Interviewer: The target is a TrfB-related DNA-binding protein from an unclassified Ideonella, with this sequence: MKMTEAQFDCIAELIRSKDPARQGARLVLLHDVPNAEAARSVGVTPQSVHRATKRFVEVHERLRRLYK

The starting nanobody is: QVQLVESGGGLVQAGGSLRLSCVVSGSSSLGFYMGWYRQAPGKQRELVAAIDYQGSTEYVDSVKGRFTISKDNAKKTVYLQMNSLKPEDTADYFCNLKYSKYSTKQVWGQGTQVTVSS

Designer: Every structure and outcome discussed here comes from computational prediction, and none from measurement.

Interviewer: With residues numbered sequentially along each chain, the first swap is S29A, in the binder's CDR1. What happens?

Designer: Predicted binding is about the same, so the starting sequence remains our working design. S29 hydrogen-bonds to target Q23 and rests against target R26, while alanine only grazes them. The serine hydroxyl seems dispensable in this setting.

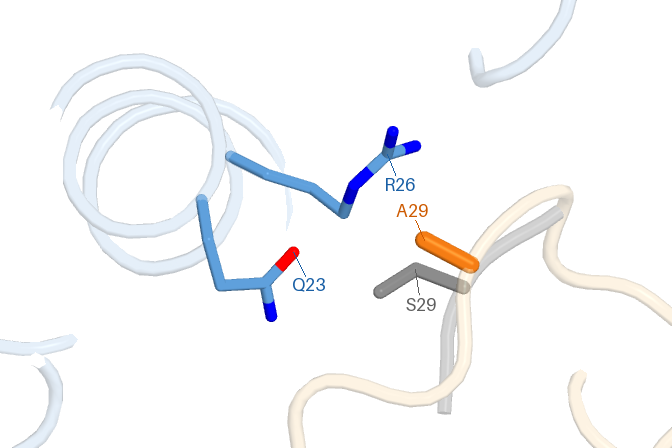
Binder swap S29A is shown near target Q23 and R26, with the old side chain gray, the new one orange and target residues blue. Throughout, dashed lines are the polar contacts of just the one model drawn; the discussion ignores those that don't recur across predictions.

Interviewer: What about G31N/F32M/Y102D, spanning CDR1 and CDR3?

Designer: This mutant is disfavored by the calculation. In the working design, the G31 backbone hydrogen-bonds to target Q23, F32 lies against target L27, and Y102 against target E37 and R40. The mutant has no reliable placement. An aspartate near E37 might be repelled, but no single swap can be blamed.

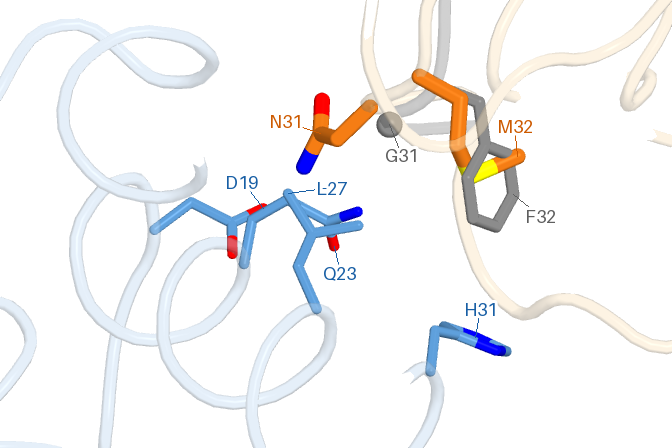
G31N and F32M are overlaid on the earlier pose, near target D19, Q23, L27 and H31.

Interviewer: And F32Q alone?

Designer: It is a far poorer predicted binder. The ring that meets target L27 gives way to a polar amide, and the binder's position becomes uncertain. Leucine's side chain offers no hydrogen-bond partner, so burying an amide against it is probably costly.

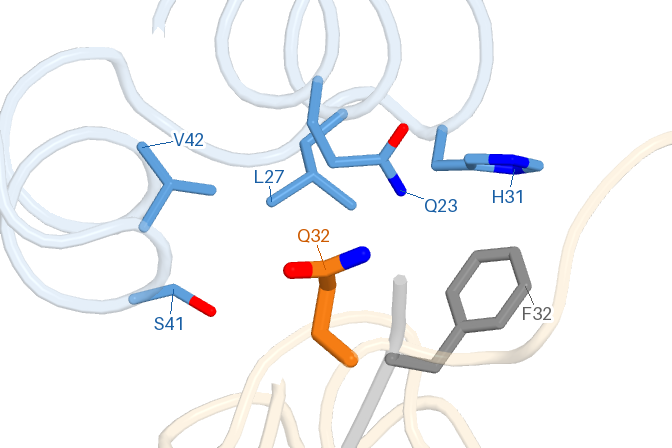
F32Q is shown with target Q23, L27, H31, S41 and V42.

Interviewer: How does F32A compare?

Designer: The calculation is roughly indifferent, and F32 stays. Alanine still touches target L27. The bond from binder G31 to target Q23 disappears, but binder S29 gains a hydrogen bond to target R26, while binder Y53 bonds to target D19 and meets P20. These adjustments may compensate for the missing ring.

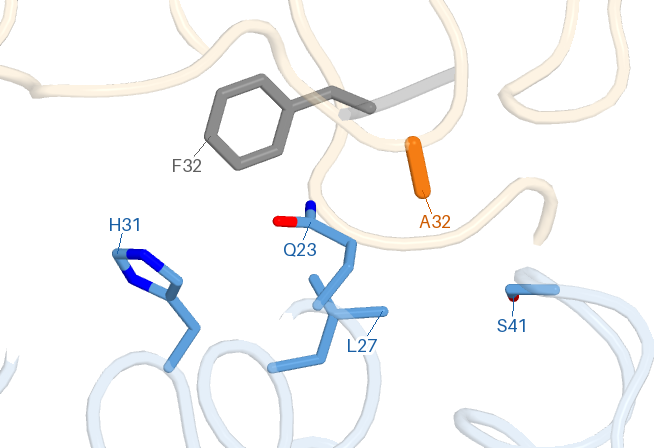
F32A appears beside target Q23, L27, H31 and S41.

Interviewer: What does F32Y/Y102W/S103N do?

Designer: It is predicted to stabilize the complex and becomes the working design. Y32 keeps the contact with target L27 and adds a hydrogen bond to target H31. W102 lies against target E37 and R40, as tyrosine does. N103 retains the backbone bond to E37 and adds one through its side chain, and binder Y53 picks up target P20. Old contacts survive alongside new ones, though the credit cannot be divided among the swaps.

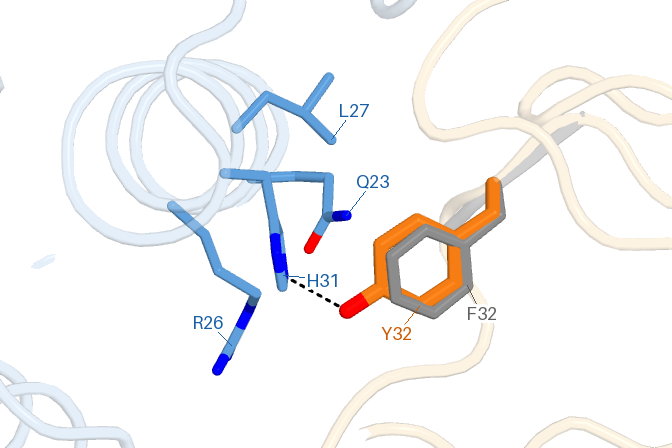
F32Y is shown with target Q23, R26, L27 and H31.

Interviewer: From there, what about Q54I/W102S/N103S?

Designer: The calculation disfavors it, so it is dropped. Binder position 54, in CDR2, only skims the target with either residue. S102 hydrogen-bonds to target E37 but gives up tryptophan's packing against E37 and R40, and S103 keeps just the backbone bond to E37. A small polar contact may be too little to repay those losses.

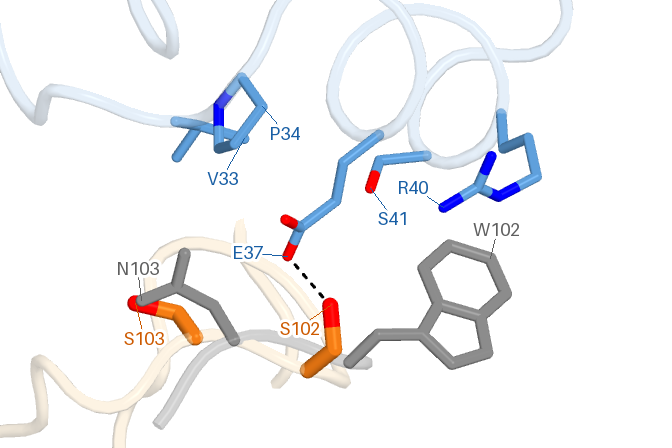
W102S and N103S are drawn near target V33, P34, E37, R40 and S41.

Interviewer: Back in CDR1, how does S28D fare?

Designer: It makes a poorer predicted binder. S28 hydrogen-bonds to target E5, D9 and R26, and its backbone also bonds to E5. Aspartate loses that network and puts a negative charge near D9, while binder S29 stops resting on R26. A neutral hydroxyl can both donate and accept hydrogen bonds, which probably suits this partly acidic patch better.

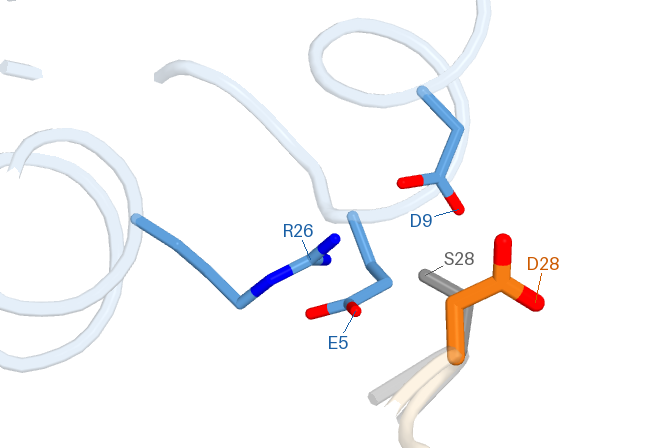
S28D is shown with target E5, D9 and R26.

Interviewer: What comes of S27V/Y53F/S100R?

Designer: This combination is strongly disfavored by the calculation. Beforehand, S27 brushes target E5, Y53 sits against target P20, Q23 and V42, and S100 touches and hydrogen-bonds to target E37. Afterward, the pose is too uncertain to read. Arginine might look attractive beside a glutamate, but its bulk may not fit, and the other swaps could also contribute.

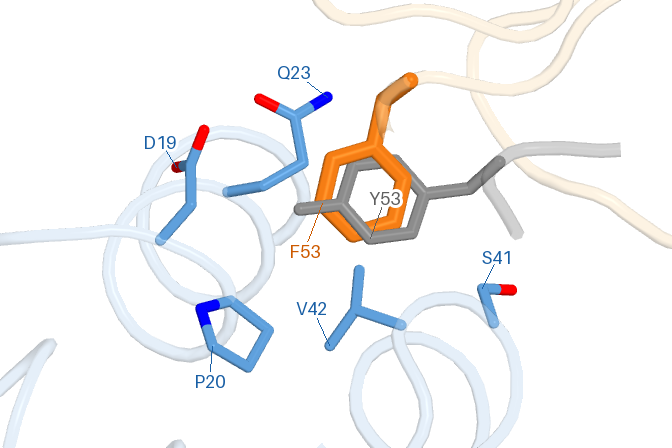
Y53F appears with target D19, P20, Q23, S41 and V42.

Interviewer: And Y32L/Y53N/S100T?

Designer: It is predicted to destabilize the complex greatly, and no dependable arrangement emerges. The swaps remove the ring facing target L27 and H31, remove the ring facing target P20, Q23 and V42, and add a branch to the residue bonded to target E37. Lost aromatic surface is a plausible cause, though it is not isolated here.

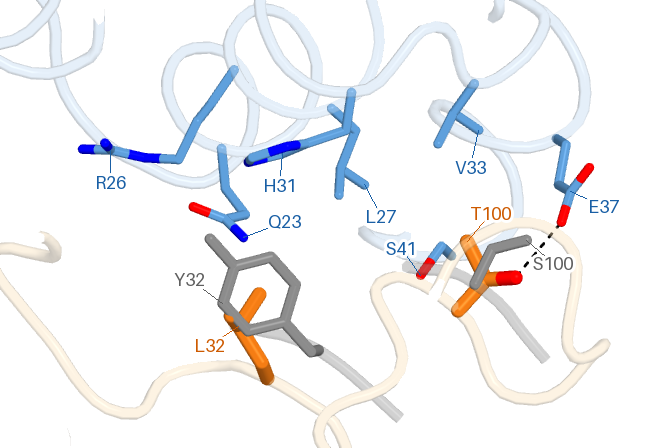
S100T and Y32L are shown among target Q23, R26, L27, H31, V33, E37 and S41.

Interviewer: What happens with G31P?

Designer: This is a far better predicted binder, and it becomes the working design. Glycine offers a backbone hydrogen bond to target Q23. Proline gives that up and nestles against target Q23, R26 and L27. Binder S29 trades packing for a hydrogen bond with R26, and binder Y32 now presses against target H31. Proline probably fills space that glycine leaves empty, and it may also stiffen CDR1 in a useful shape.

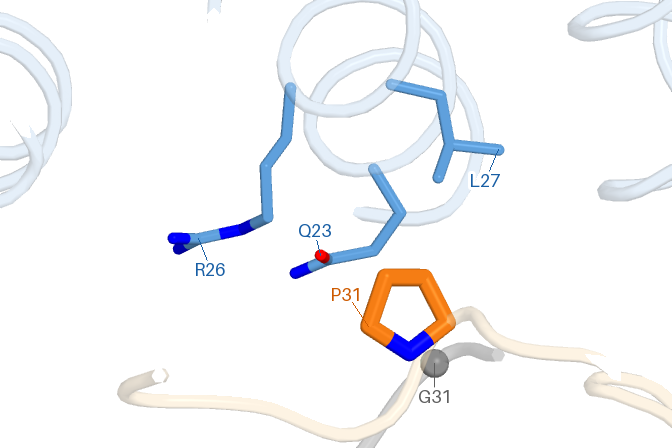
G31P is drawn beside target Q23, R26 and L27.

Interviewer: How about Y99L, in CDR3?

Designer: The calculation disfavors it heavily. Y99 rests on target H31, and leucine keeps that contact while also reaching target V33, so the local contacts do not explain the result. Farther along the loop, binder W102 loses its packing against target E37, and binder N103 its backbone bond to it. The tyrosine may help position the rest of CDR3.

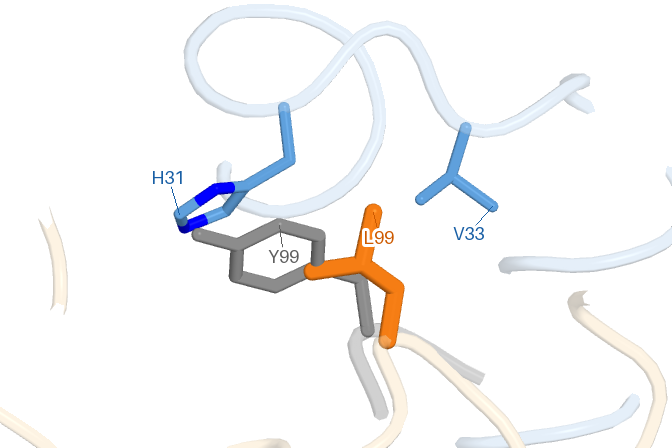
Y99L is shown with target H31 and V33.

Interviewer: What if Y32F restores the original residue there?

Designer: That is favored by the calculation and carried into the working design. Phenylalanine still lies against target L27 and H31, without the hydrogen bond to H31. Binder S100 also loses its packing against target E37, and binder N103 its backbone bond there. These losses do not account for the gain, although the hydroxyl may cost more to pull out of water than its bond repays. A swap that arrives in a favored combination can still be worth undoing.

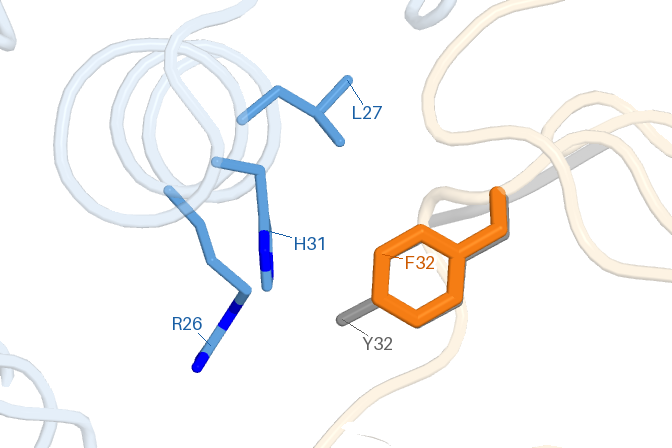
Y32F appears next to target R26, L27 and H31.

Interviewer: What is the result for F32Y/Y53Q/S100R?

Designer: It is a much poorer predicted binder, with no trustworthy pose. The swaps alter the residues facing target L27 and H31, target P20, Q23 and V42, and target E37, respectively. Tyrosine at binder position 32 is compatible with a defined complex in earlier designs, so I suspect the other swaps more, without being able to separate them.

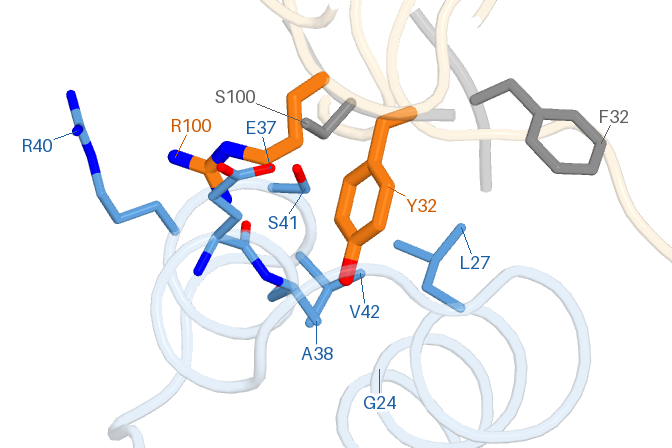
S100R and F32Y are overlaid on the earlier pose, near target residues including L27, E37, R40 and S41.

Interviewer: And F32M/Y53E/Y99H?

Designer: A large destabilization is predicted. In the working design, F32 and Y99 both meet target H31, F32 also covers target L27, and Y53 covers target P20, Q23 and V42. The mutant cannot be placed with confidence. Replacing those large rings with flexible, charged or smaller groups probably spoils the fit.

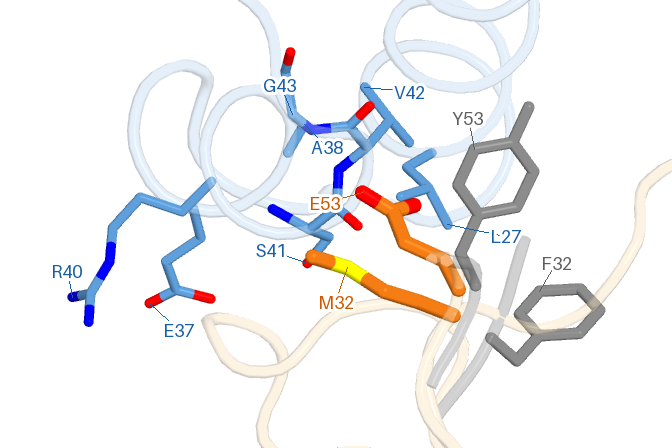
Y53E and F32M are laid onto the earlier pose, with target residues including L27, E37, S41 and V42.

Interviewer: What does F32T do on its own?

Designer: It is sharply disfavored by the calculation. Threonine keeps target L27 and reaches Q23 but loses H31, and binder P31 comes away from target Q23, R26 and L27. Binder S100 and N103 regain their earlier contacts with target E37, evidently without making up the difference. The phenyl ring may help seat the proline. Alanine's tolerance at position 32 is seen with glycine next door and may not carry over.

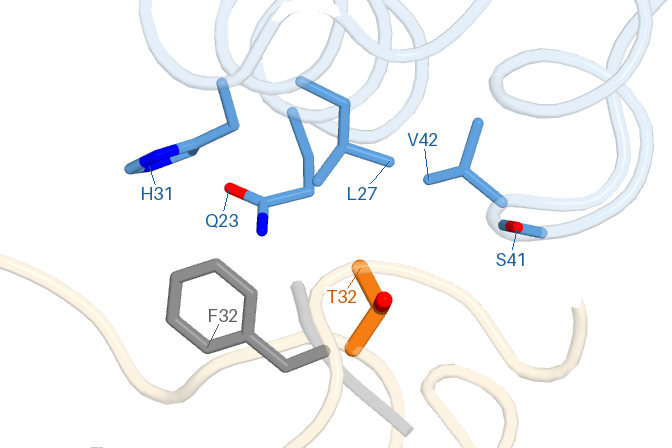
F32T is shown with target Q23, L27, H31, S41 and V42.

Interviewer: How does S29P turn out?

Designer: The result is a far poorer predicted binder. S29 hydrogen-bonds to target Q23 and R26, whereas proline makes no lasting contact. Binder S28 also loses its side-chain bonds to target E5, D9 and R26. Binder S27 gains a bond to E5, and binder S100 and N103 recover contacts with target E37. Since alanine is tolerated at position 29 in the starting design, the likelier problem is that proline distorts the backbone here.

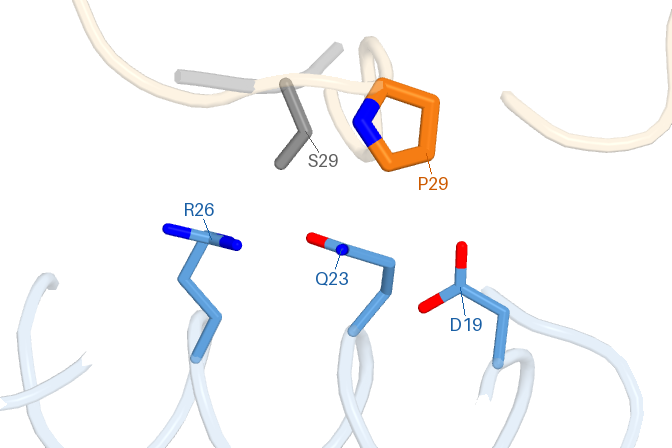
S29P is drawn near target D19, Q23 and R26.

Interviewer: What about S27T?

Designer: Predicted binding is essentially unchanged, and S27 stays. Either residue makes only glancing contact with target E5 and R26, so the added methyl group probably has little to gain or disturb.

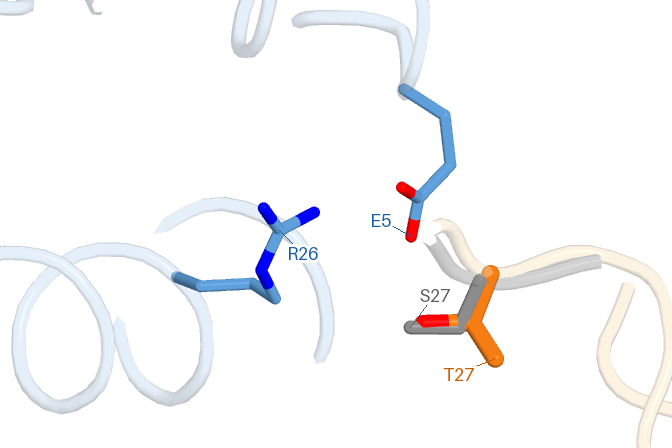
S27T appears beside target E5 and R26.

Interviewer: And S28Y/F32S/Y53L?

Designer: The calculation strongly disfavors this mutant and leaves its placement unresolved. A bulky ring replaces the serine bonded to target E5, D9 and R26, a small hydroxyl group replaces the ring on target L27 and H31, and leucine replaces the ring on target P20, Q23 and V42. Crowding at one site and lost packing at the others could both matter.

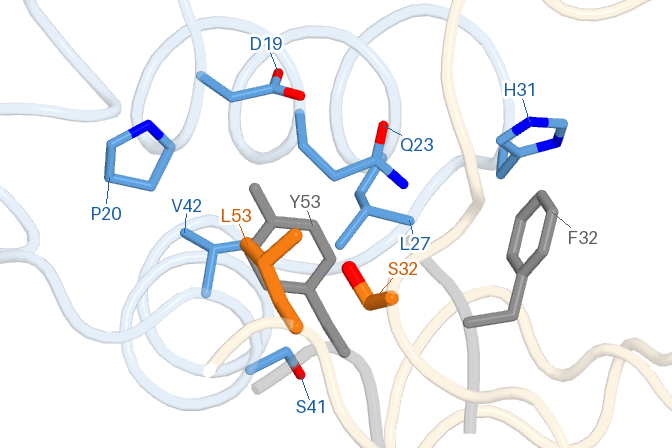
Y53L and F32S are shown with target D19, P20, Q23, L27, H31, S41 and V42.

Interviewer: What happens with Y99D?

Designer: It is predicted to destabilize the complex severely. The ring resting on target H31 is gone, and no reliable pose remains from which to read new contacts. Together with the leucine result, this suggests that the position depends on tyrosine's size and flat shape.

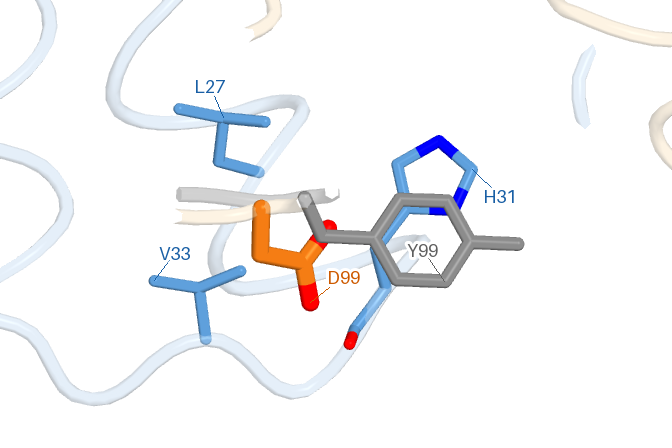
Y99D is overlaid on the earlier pose, near target L27, H31 and V33.

Interviewer: Which design comes out best overall?

Designer: The one carrying G31P/Y102W/S103N, with position 32 back at phenylalanine. It is a far better predicted binder than the start, and its interface is modelled with confidence. Its sequence is: QVQLVESGGGLVQAGGSLRLSCVVSGSSSLPFYMGWYRQAPGKQRELVAAIDYQGSTEYVDSVKGRFTISKDNAKKTVYLQMNSLKPEDTADYFCNLKYSKWNTKQVWGQGTQVTVSS

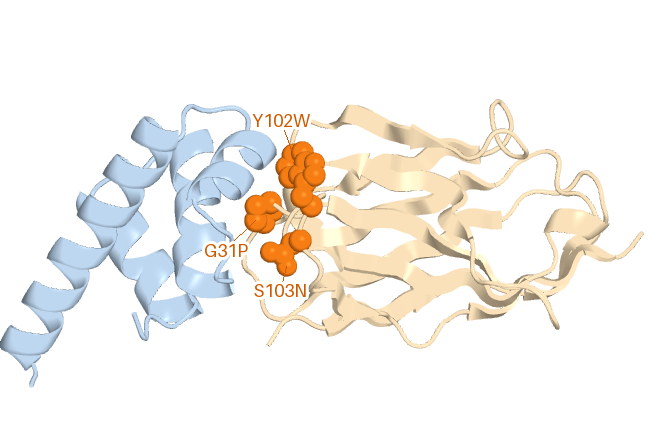
The whole final complex is shown with the target pale blue, the binder pale orange and the side chains that differ from the start as orange spheres.

Interviewer: So what does this target want from a binder?

Designer: In CDR1, the predictions favor a small, neutral hydrogen-bonding residue at 28, facing target E5, D9 and R26. They favor proline at 31, the clearest single gain, and phenylalanine at 32, together covering the helical surface formed by target Q23, R26, L27 and H31. Binder positions 27 and 29 each tolerate a modest swap.

In CDR2, the favored design has Y53 against target P20, Q23 and V42, while binder Q54 touches V42 and bonds to the backbone of target S41. In CDR3, it has Y99 on target H31, a small hydrogen-bonding S100 at target E37, and the broad ring of W102 across target E37 and R40, followed by the polar N103. Among these CDR2 and CDR3 positions, only 99 is swapped alone, so the other preferences are less certain.

The predictions argue against aspartate at binder position 28, proline at 29, glutamine or threonine at 32, and leucine or aspartate at 99, and against removing several interface rings together. They favor close packing on the target's helices, even where it costs a hydrogen bond.